A binder for this site on a bacterial DUF3786 domain-containing protein has to cover a patch of nonpolar side chains while also satisfying the acidic groups and exposed backbone around it. The starting design is a 93-residue minibinder that meets this surface with two helices. All structures and binding effects described here are computed, and none has been measured.

Target sequence: MLFFGRGVIVILPSYYTEWLNSIDTAEAVCYRGSEFYLLSESELADEITIDKNTVNTFNQLYAFIKTQLEVSGSSPLTIDQCSTCITIGTDNGNPVFIDLMRDSDLFCYYLDGGYIEAKGGNLLSLTMEAIIDET

Starting binder: MSEAEREALRARLRRKIRKLQEQYARDQERVDRWERQLRALEEEAERLPPGSEAAERNRFQRLLLKYKIAWLQQFQNRFQRKIDSYERQLAAL

Each round compares a mutated binder with the reference, the best design so far, which is initially the starting sequence. Residues belong to the binder unless marked as the target's.

Round 1 pairs K19H with L63Q. K19, on helix 1, forms salt bridges with target E35 and D133, while L63, on helix 2, grazes target I50 and D51. Predicted binding is about the same, and the reference stays. H19 hydrogen bonds to target E35 and Q63 remains peripheral, so the two salt bridges appear dispensable.

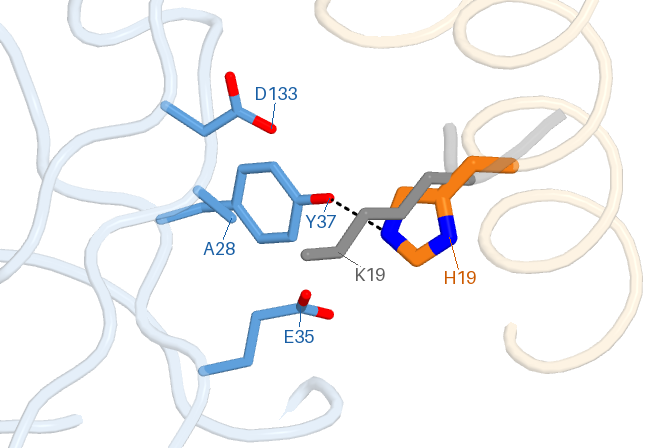
K19H, with the old side chain in gray, the new one in orange, and target A28, E35, Y37 and D133 in blue. In every panel, a dashed line is a polar contact in that particular model; a bond that most other predictions lack is treated as absent in the text.

Round 2 tests K16R and L72R. K16 pairs with target E27, and L72 rests on target G93. The result is a large predicted loss. R16 keeps its salt bridge, and R72 hydrogen bonds to the target backbone at N92 and G93, but R30 loses its bond to target N92 and W34 leaves target L111. A long, charged side chain at 72 probably disrupts its neighbors.

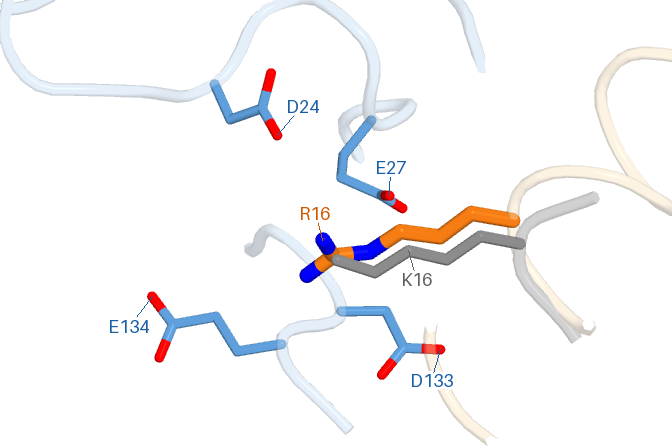
K16R beside target D24, E27, D133 and E134.

In round 3, L20V shortens a side chain lying against target Y37, and L63Y enlarges the one grazing target I50 and D51. The predicted effect is neutral. V20 hardly reaches target Y37, whereas Y63 settles on target I50. The changes may cancel, or both may be minor.

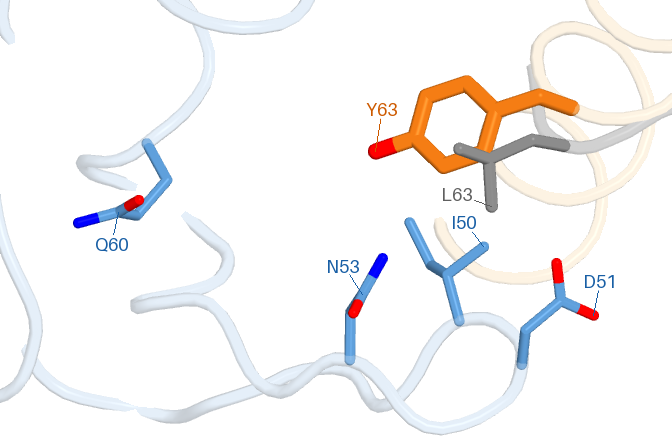
L63Y near target I50, D51, N53 and Q60.

Round 4 combines L20Y, at the contact with target Y37, and W71F. W71 lies against target T57, T87, T90 and P95 and hydrogen bonds to the backbone of target G93. This variant is predicted to bind worse. F71 retains much of the packing but lacks the bond, and Y20 trades target Y37 for hydrogen bonds to target A26 and E27. Either change could be responsible.

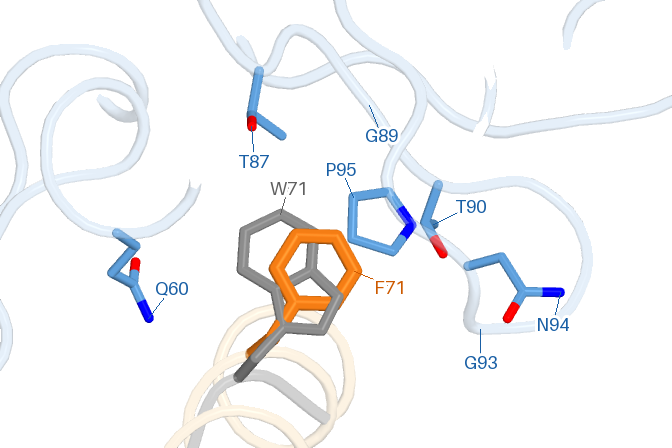
W71F among target T87, T90, G93 and P95.

Round 5 introduces R15Q and K19G. R15 bonds to the backbone of target T135, and K19 bridges target E35 and D133. Predicted binding holds level. Neither replacement keeps a steady contact, which suggests that these charges contribute little, though new helix 2 contacts with target E70 and V71 may compensate.

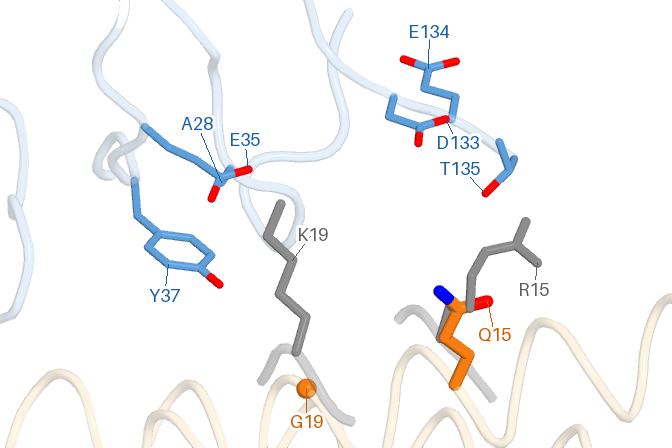
K19G and R15Q with target E35, D133, E134 and T135.

Round 6 makes K16Q and R26V, where K16 forms a salt bridge with target E27 and R26 hydrogen bonds to target N92. There is no clear predicted change. Q16 still touches target E27 without the charge pairing, and V26 only brushes target N92. Both original interactions may be worth little in competition with water.

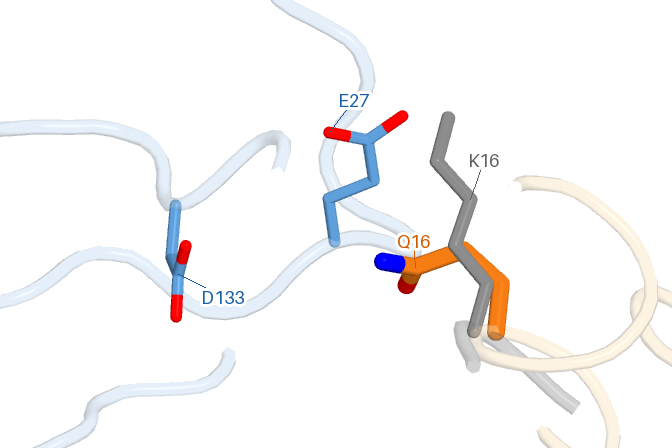
K16Q next to target E27 and D133.

Round 7 tries K66R and W71Q. K66 lies on target I50 and pairs with target D51, while W71 occupies the site around target P95. The predicted effect is negative. R66 keeps only the salt bridge, and Q71 touches target F64 in place of all the tryptophan's partners. Lost nonpolar packing, possibly at both positions, is the likely cost.

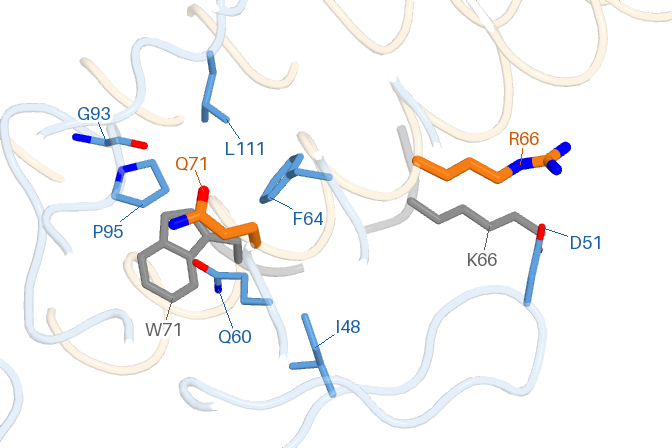
W71Q and K66R with target D51, F64, G93 and P95.

Round 8 couples W71L, at that same site, with R30Q. R30 hydrogen bonds to target N92 and N94 and pairs with target D112. The variant is predicted to bind about as well as the reference. Q30 barely reaches target D112, and L71 keeps contact with target P95. Set beside glutamine, leucine suggests that nonpolar character matters more at 71 than size.

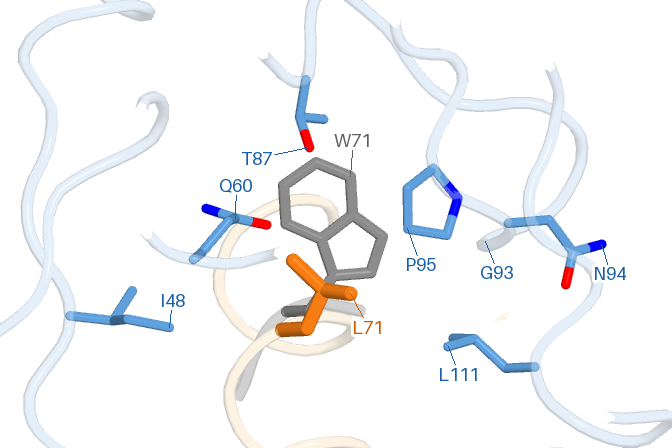
W71L among target T87, G93, P95 and L111.

Round 9 brings R78G and K82R, a turn apart on helix 2. R78 bonds to the target backbone at T25 and L38 and pairs with target E43, while K82 rests on target A26. The pair gives a predicted gain and enters the reference. R82 takes over those backbone bonds and the salt bridge while still touching target A26. Farther along, F60, Q61 and L63 gain contacts with target E70, V71 and T67, though K19 and W71 lose some. Arginine may reach this site more comfortably from 82, with glycine making room, but neither mutation is tested alone.

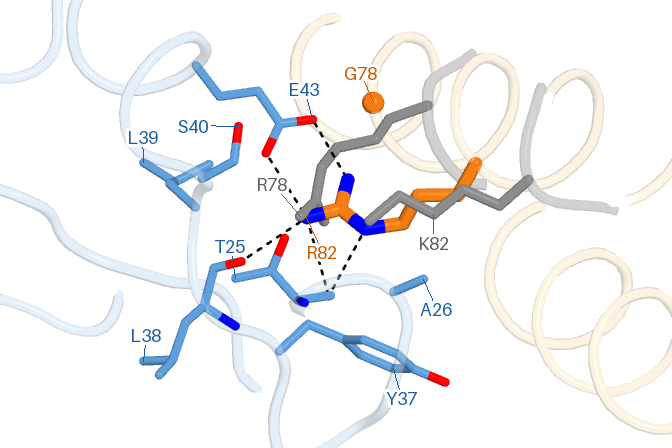
K82R and R78G beside target T25, A26, L38 and E43.

Round 10 applies R30H and L63M. R30 still engages target N92, N94 and D112, and L63 now lies on target T67. The mutations are predicted to diminish binding. H30 only skims target N92, while M63 touches target D51 and T67. Glutamine at 30 gives up the same bonds without a predicted penalty, so the contacts do not readily explain this result.

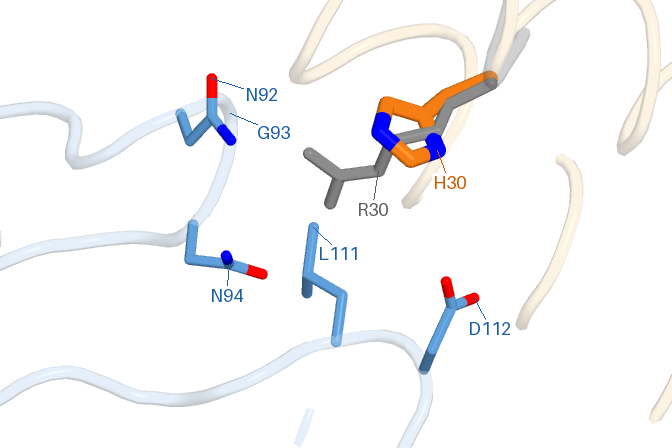
R30H facing target N92, N94 and D112.

Round 11 makes R30K, at the same polar cluster, and W34Y. W34 leans on target L111 and hydrogen bonds to target D112. This design is predicted to bind better and becomes the reference. K30 keeps only the backbone bond to target N92. Y34 preserves the tryptophan's contacts and adds a bond to the backbone of target D112, and L72 now reaches target L111. The two smaller side chains may fit these target loops more closely.

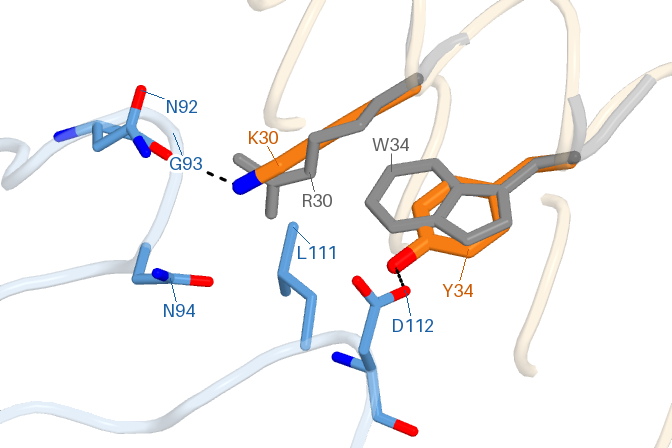
R30K and W34Y with target N92, N94, L111 and D112.

Round 12 tests L72F and G78A. L72 sits against target G93 and L111, and G78 scarcely meets target E43. A predicted loss follows. Both replacements keep the same partners, but K30 and Y34 lose their bonds to the target backbone and L64 leaves target F64. As with arginine, extra bulk at 72 may displace its neighbors, although the added methyl at 78 could contribute.

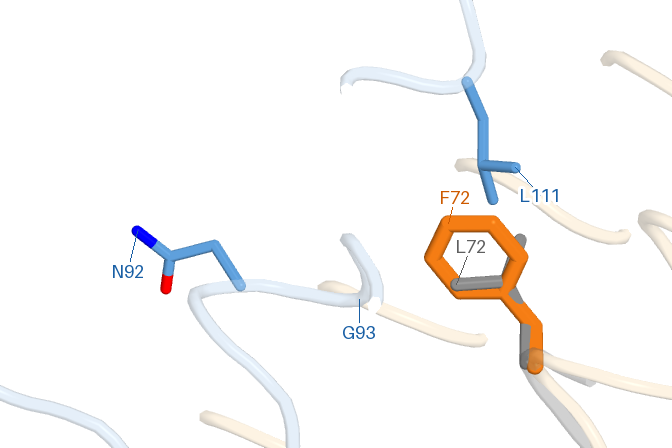
L72F against target N92, G93 and L111.

In round 13, the mutations are L20Y and Q74I, at residues touching target Y37 and I48, respectively. The effect on predicted binding is negative. Both contacts survive and Y20 bonds to the backbone of target A26, but Y86 loses its packing there and L64 leaves target F64. Tyrosine at 20 is shared with round 4, which hints that the ring crowds this spot.

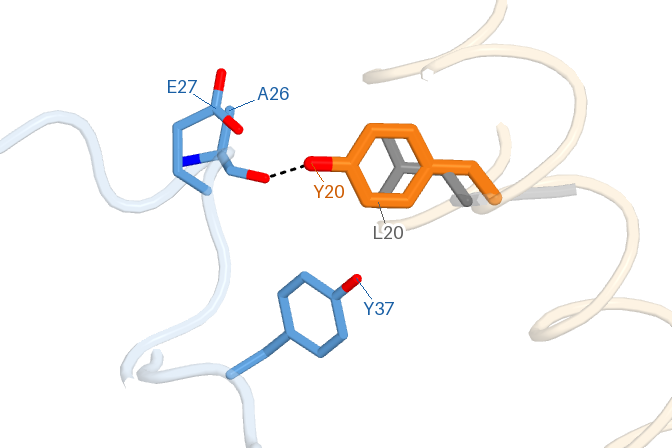
L20Y near target A26, E27 and Y37.

Round 14 combines R33Q and F75K. R33 pairs with target D112, and F75 covers target L39, G89 and T90. The variant is predicted to bind far worse. Q33 has no stable partner, K75 barely meets target T90, and L20 comes off target Y37. Exchanging a well-packed ring for a charge is probably the main cost, though the lost salt bridge cannot be separated from it.

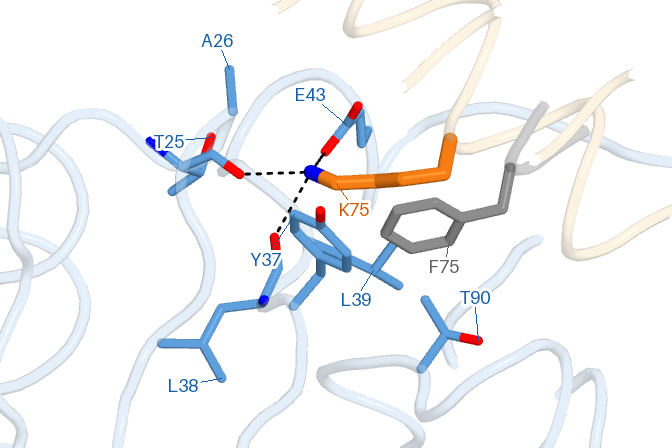
F75K among target Y37, L39, E43 and T90.

Round 15 introduces K68M and F79R. K68 runs along target F64 and L111 and bonds to the latter's backbone, while F79 lies on target Y37. Together they produce a predicted loss. M68 keeps the packing but cannot donate the hydrogen bond. R79 still touches target Y37, but L20 no longer does. The missing bond and the disturbed packing are both plausible causes.

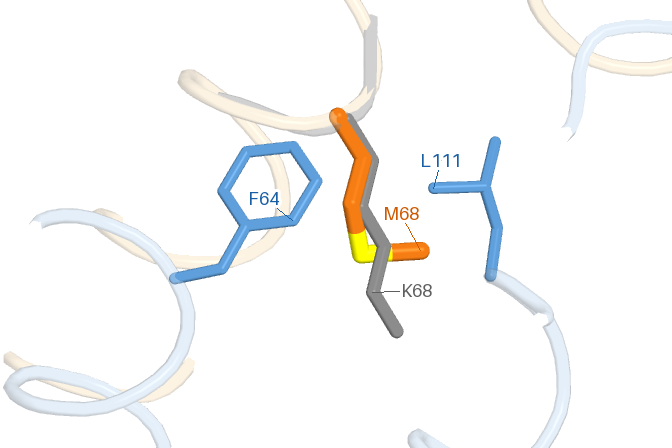
K68M alongside target F64 and L111.

Round 16 makes R57V and W71Y. R57 grazes target V71. In the current reference, W71 contacts target Q60, F64, T87, P95 and L111 and bonds to the backbone of target G93. Predicted binding is essentially unchanged. V57 stays marginal, and Y71 fills much the same space while bonding to target T90, so another aromatic seems to serve.

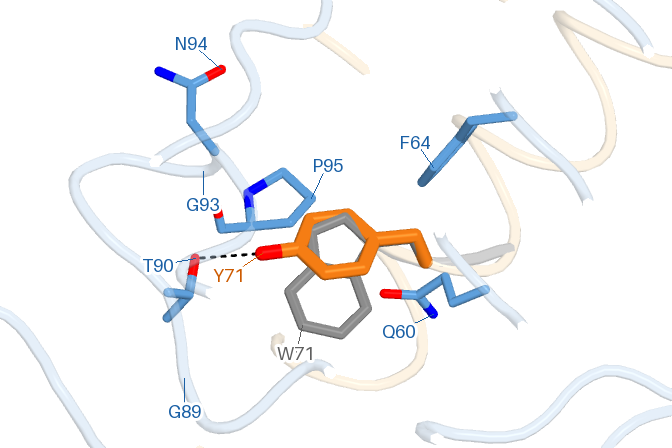
W71Y among target Q60, F64, T90, G93 and P95.

Round 17 tries Y67F and W71F. Y67 lies across target I50, V55, A63 and F64, next to the site that W71 fills. The predicted effect is neutral. F67 exchanges target V55 for target T67, and F71 holds target Q60, F64 and P95. Neither the hydroxyl at 67 nor the hydrogen bond from 71 appears essential, making L20Y the likelier cause in round 4.

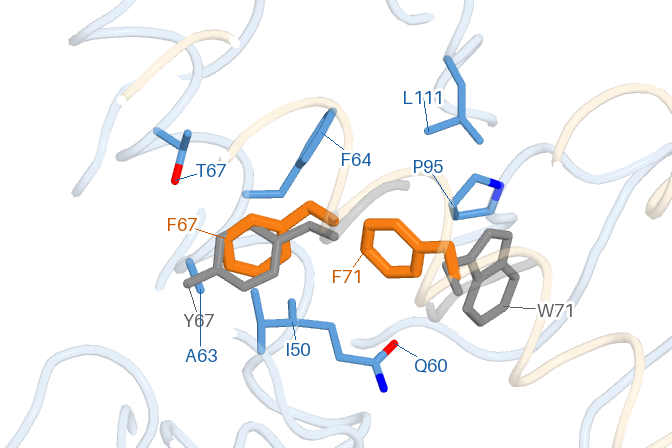
W71F and Y67F with target I50, Q60, A63, F64 and P95.

Round 18 pairs L20F with Y67W, enlarging the leucine on target Y37 and the tyrosine spanning target I50 and F64. The pair is predicted to diminish binding. F20 adds target A26 and W67 adds target N53, but Y86 loses target A26 and Y34 loses its backbone bond. The resemblance to round 13 again suggests crowding at 20, though W67 may share the cost.

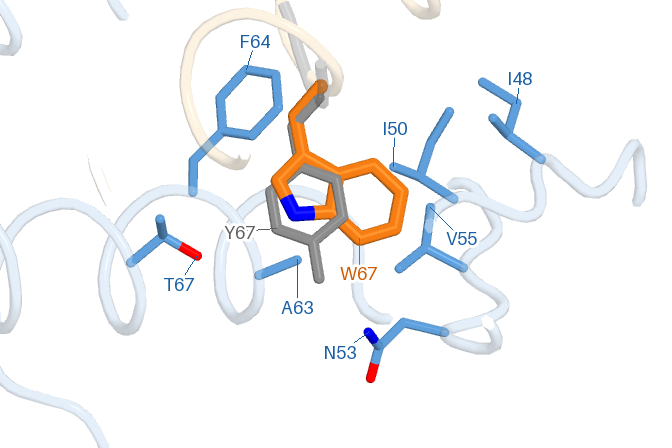
Y67W beside target I50, N53, V55, A63 and F64.

Round 19 tests R26W and L64V. R26 now only brushes target N92, and L64 rests on target F64 and T67. Predicted binding stays about level, so neither mutation is kept. W26 lies against target N92 and bonds to its backbone, and V64 retains both partners. The added contacts bring no evident benefit, for reasons the structure leaves unclear.

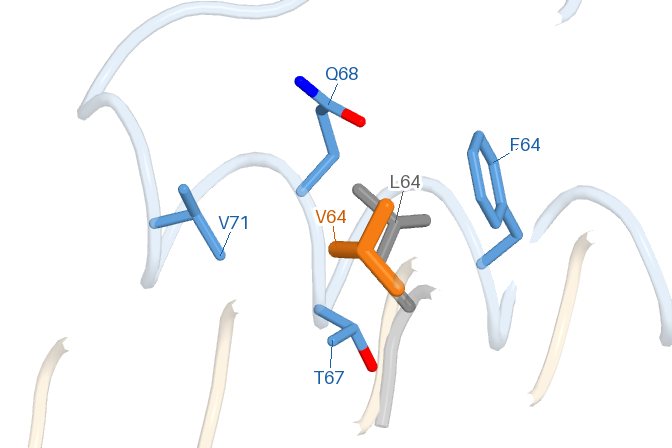
L64V near target F64, T67, Q68 and V71.

The best design is the reference from round 11, carrying R30K, W34Y, R78G and K82R. It is predicted to bind far better than the start, and its interface is modelled with confidence.

Final binder: MSEAEREALRARLRRKIRKLQEQYARDQEKVDRYERQLRALEEEAERLPPGSEAAERNRFQRLLLKYKIAWLQQFQNGFQRRIDSYERQLAAL

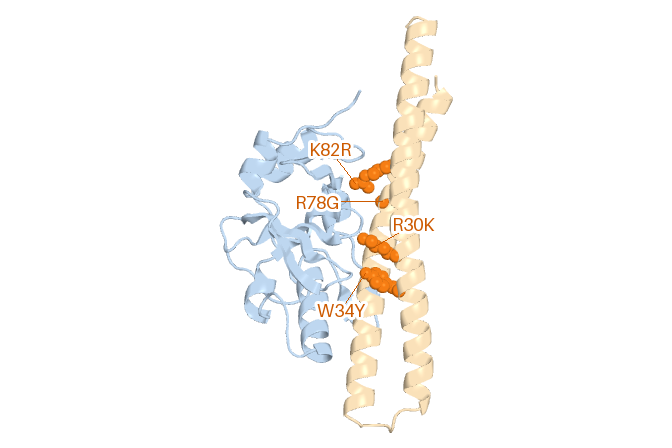
The final complex, with the target in pale blue, the binder in pale orange, and side chains that differ from the start as orange spheres.

For this target, the predictions favor a nonpolar core on helix 2. That means phenylalanine at 75 over target L39, G89 and T90, leucine at 72 against target G93 and L111, and tyrosine or phenylalanine at 67 between target I50 and F64. Position 71 accepts aromatics or leucine, while the glutamine variant fares worse. K68 and F79 are best retained, although they are only tested together.

Around the core, the favored side chains reach the target's backbone as well as its acidic groups. Arginine at 82, paired with glycine at 78, engages target T25, L38 and E43. Tyrosine at 34 and lysine at 30 engage target D112 and N92. The charges at 15, 16, 19 and 26 appear replaceable.

The predictions argue most strongly against positive charge at 72 or 75, and also against aromatic bulk at 20 or 72. Because every mutation comes with a partner, these assignments remain inferences. Across the series, an added contact seems to offer little when it costs neighboring residues their own.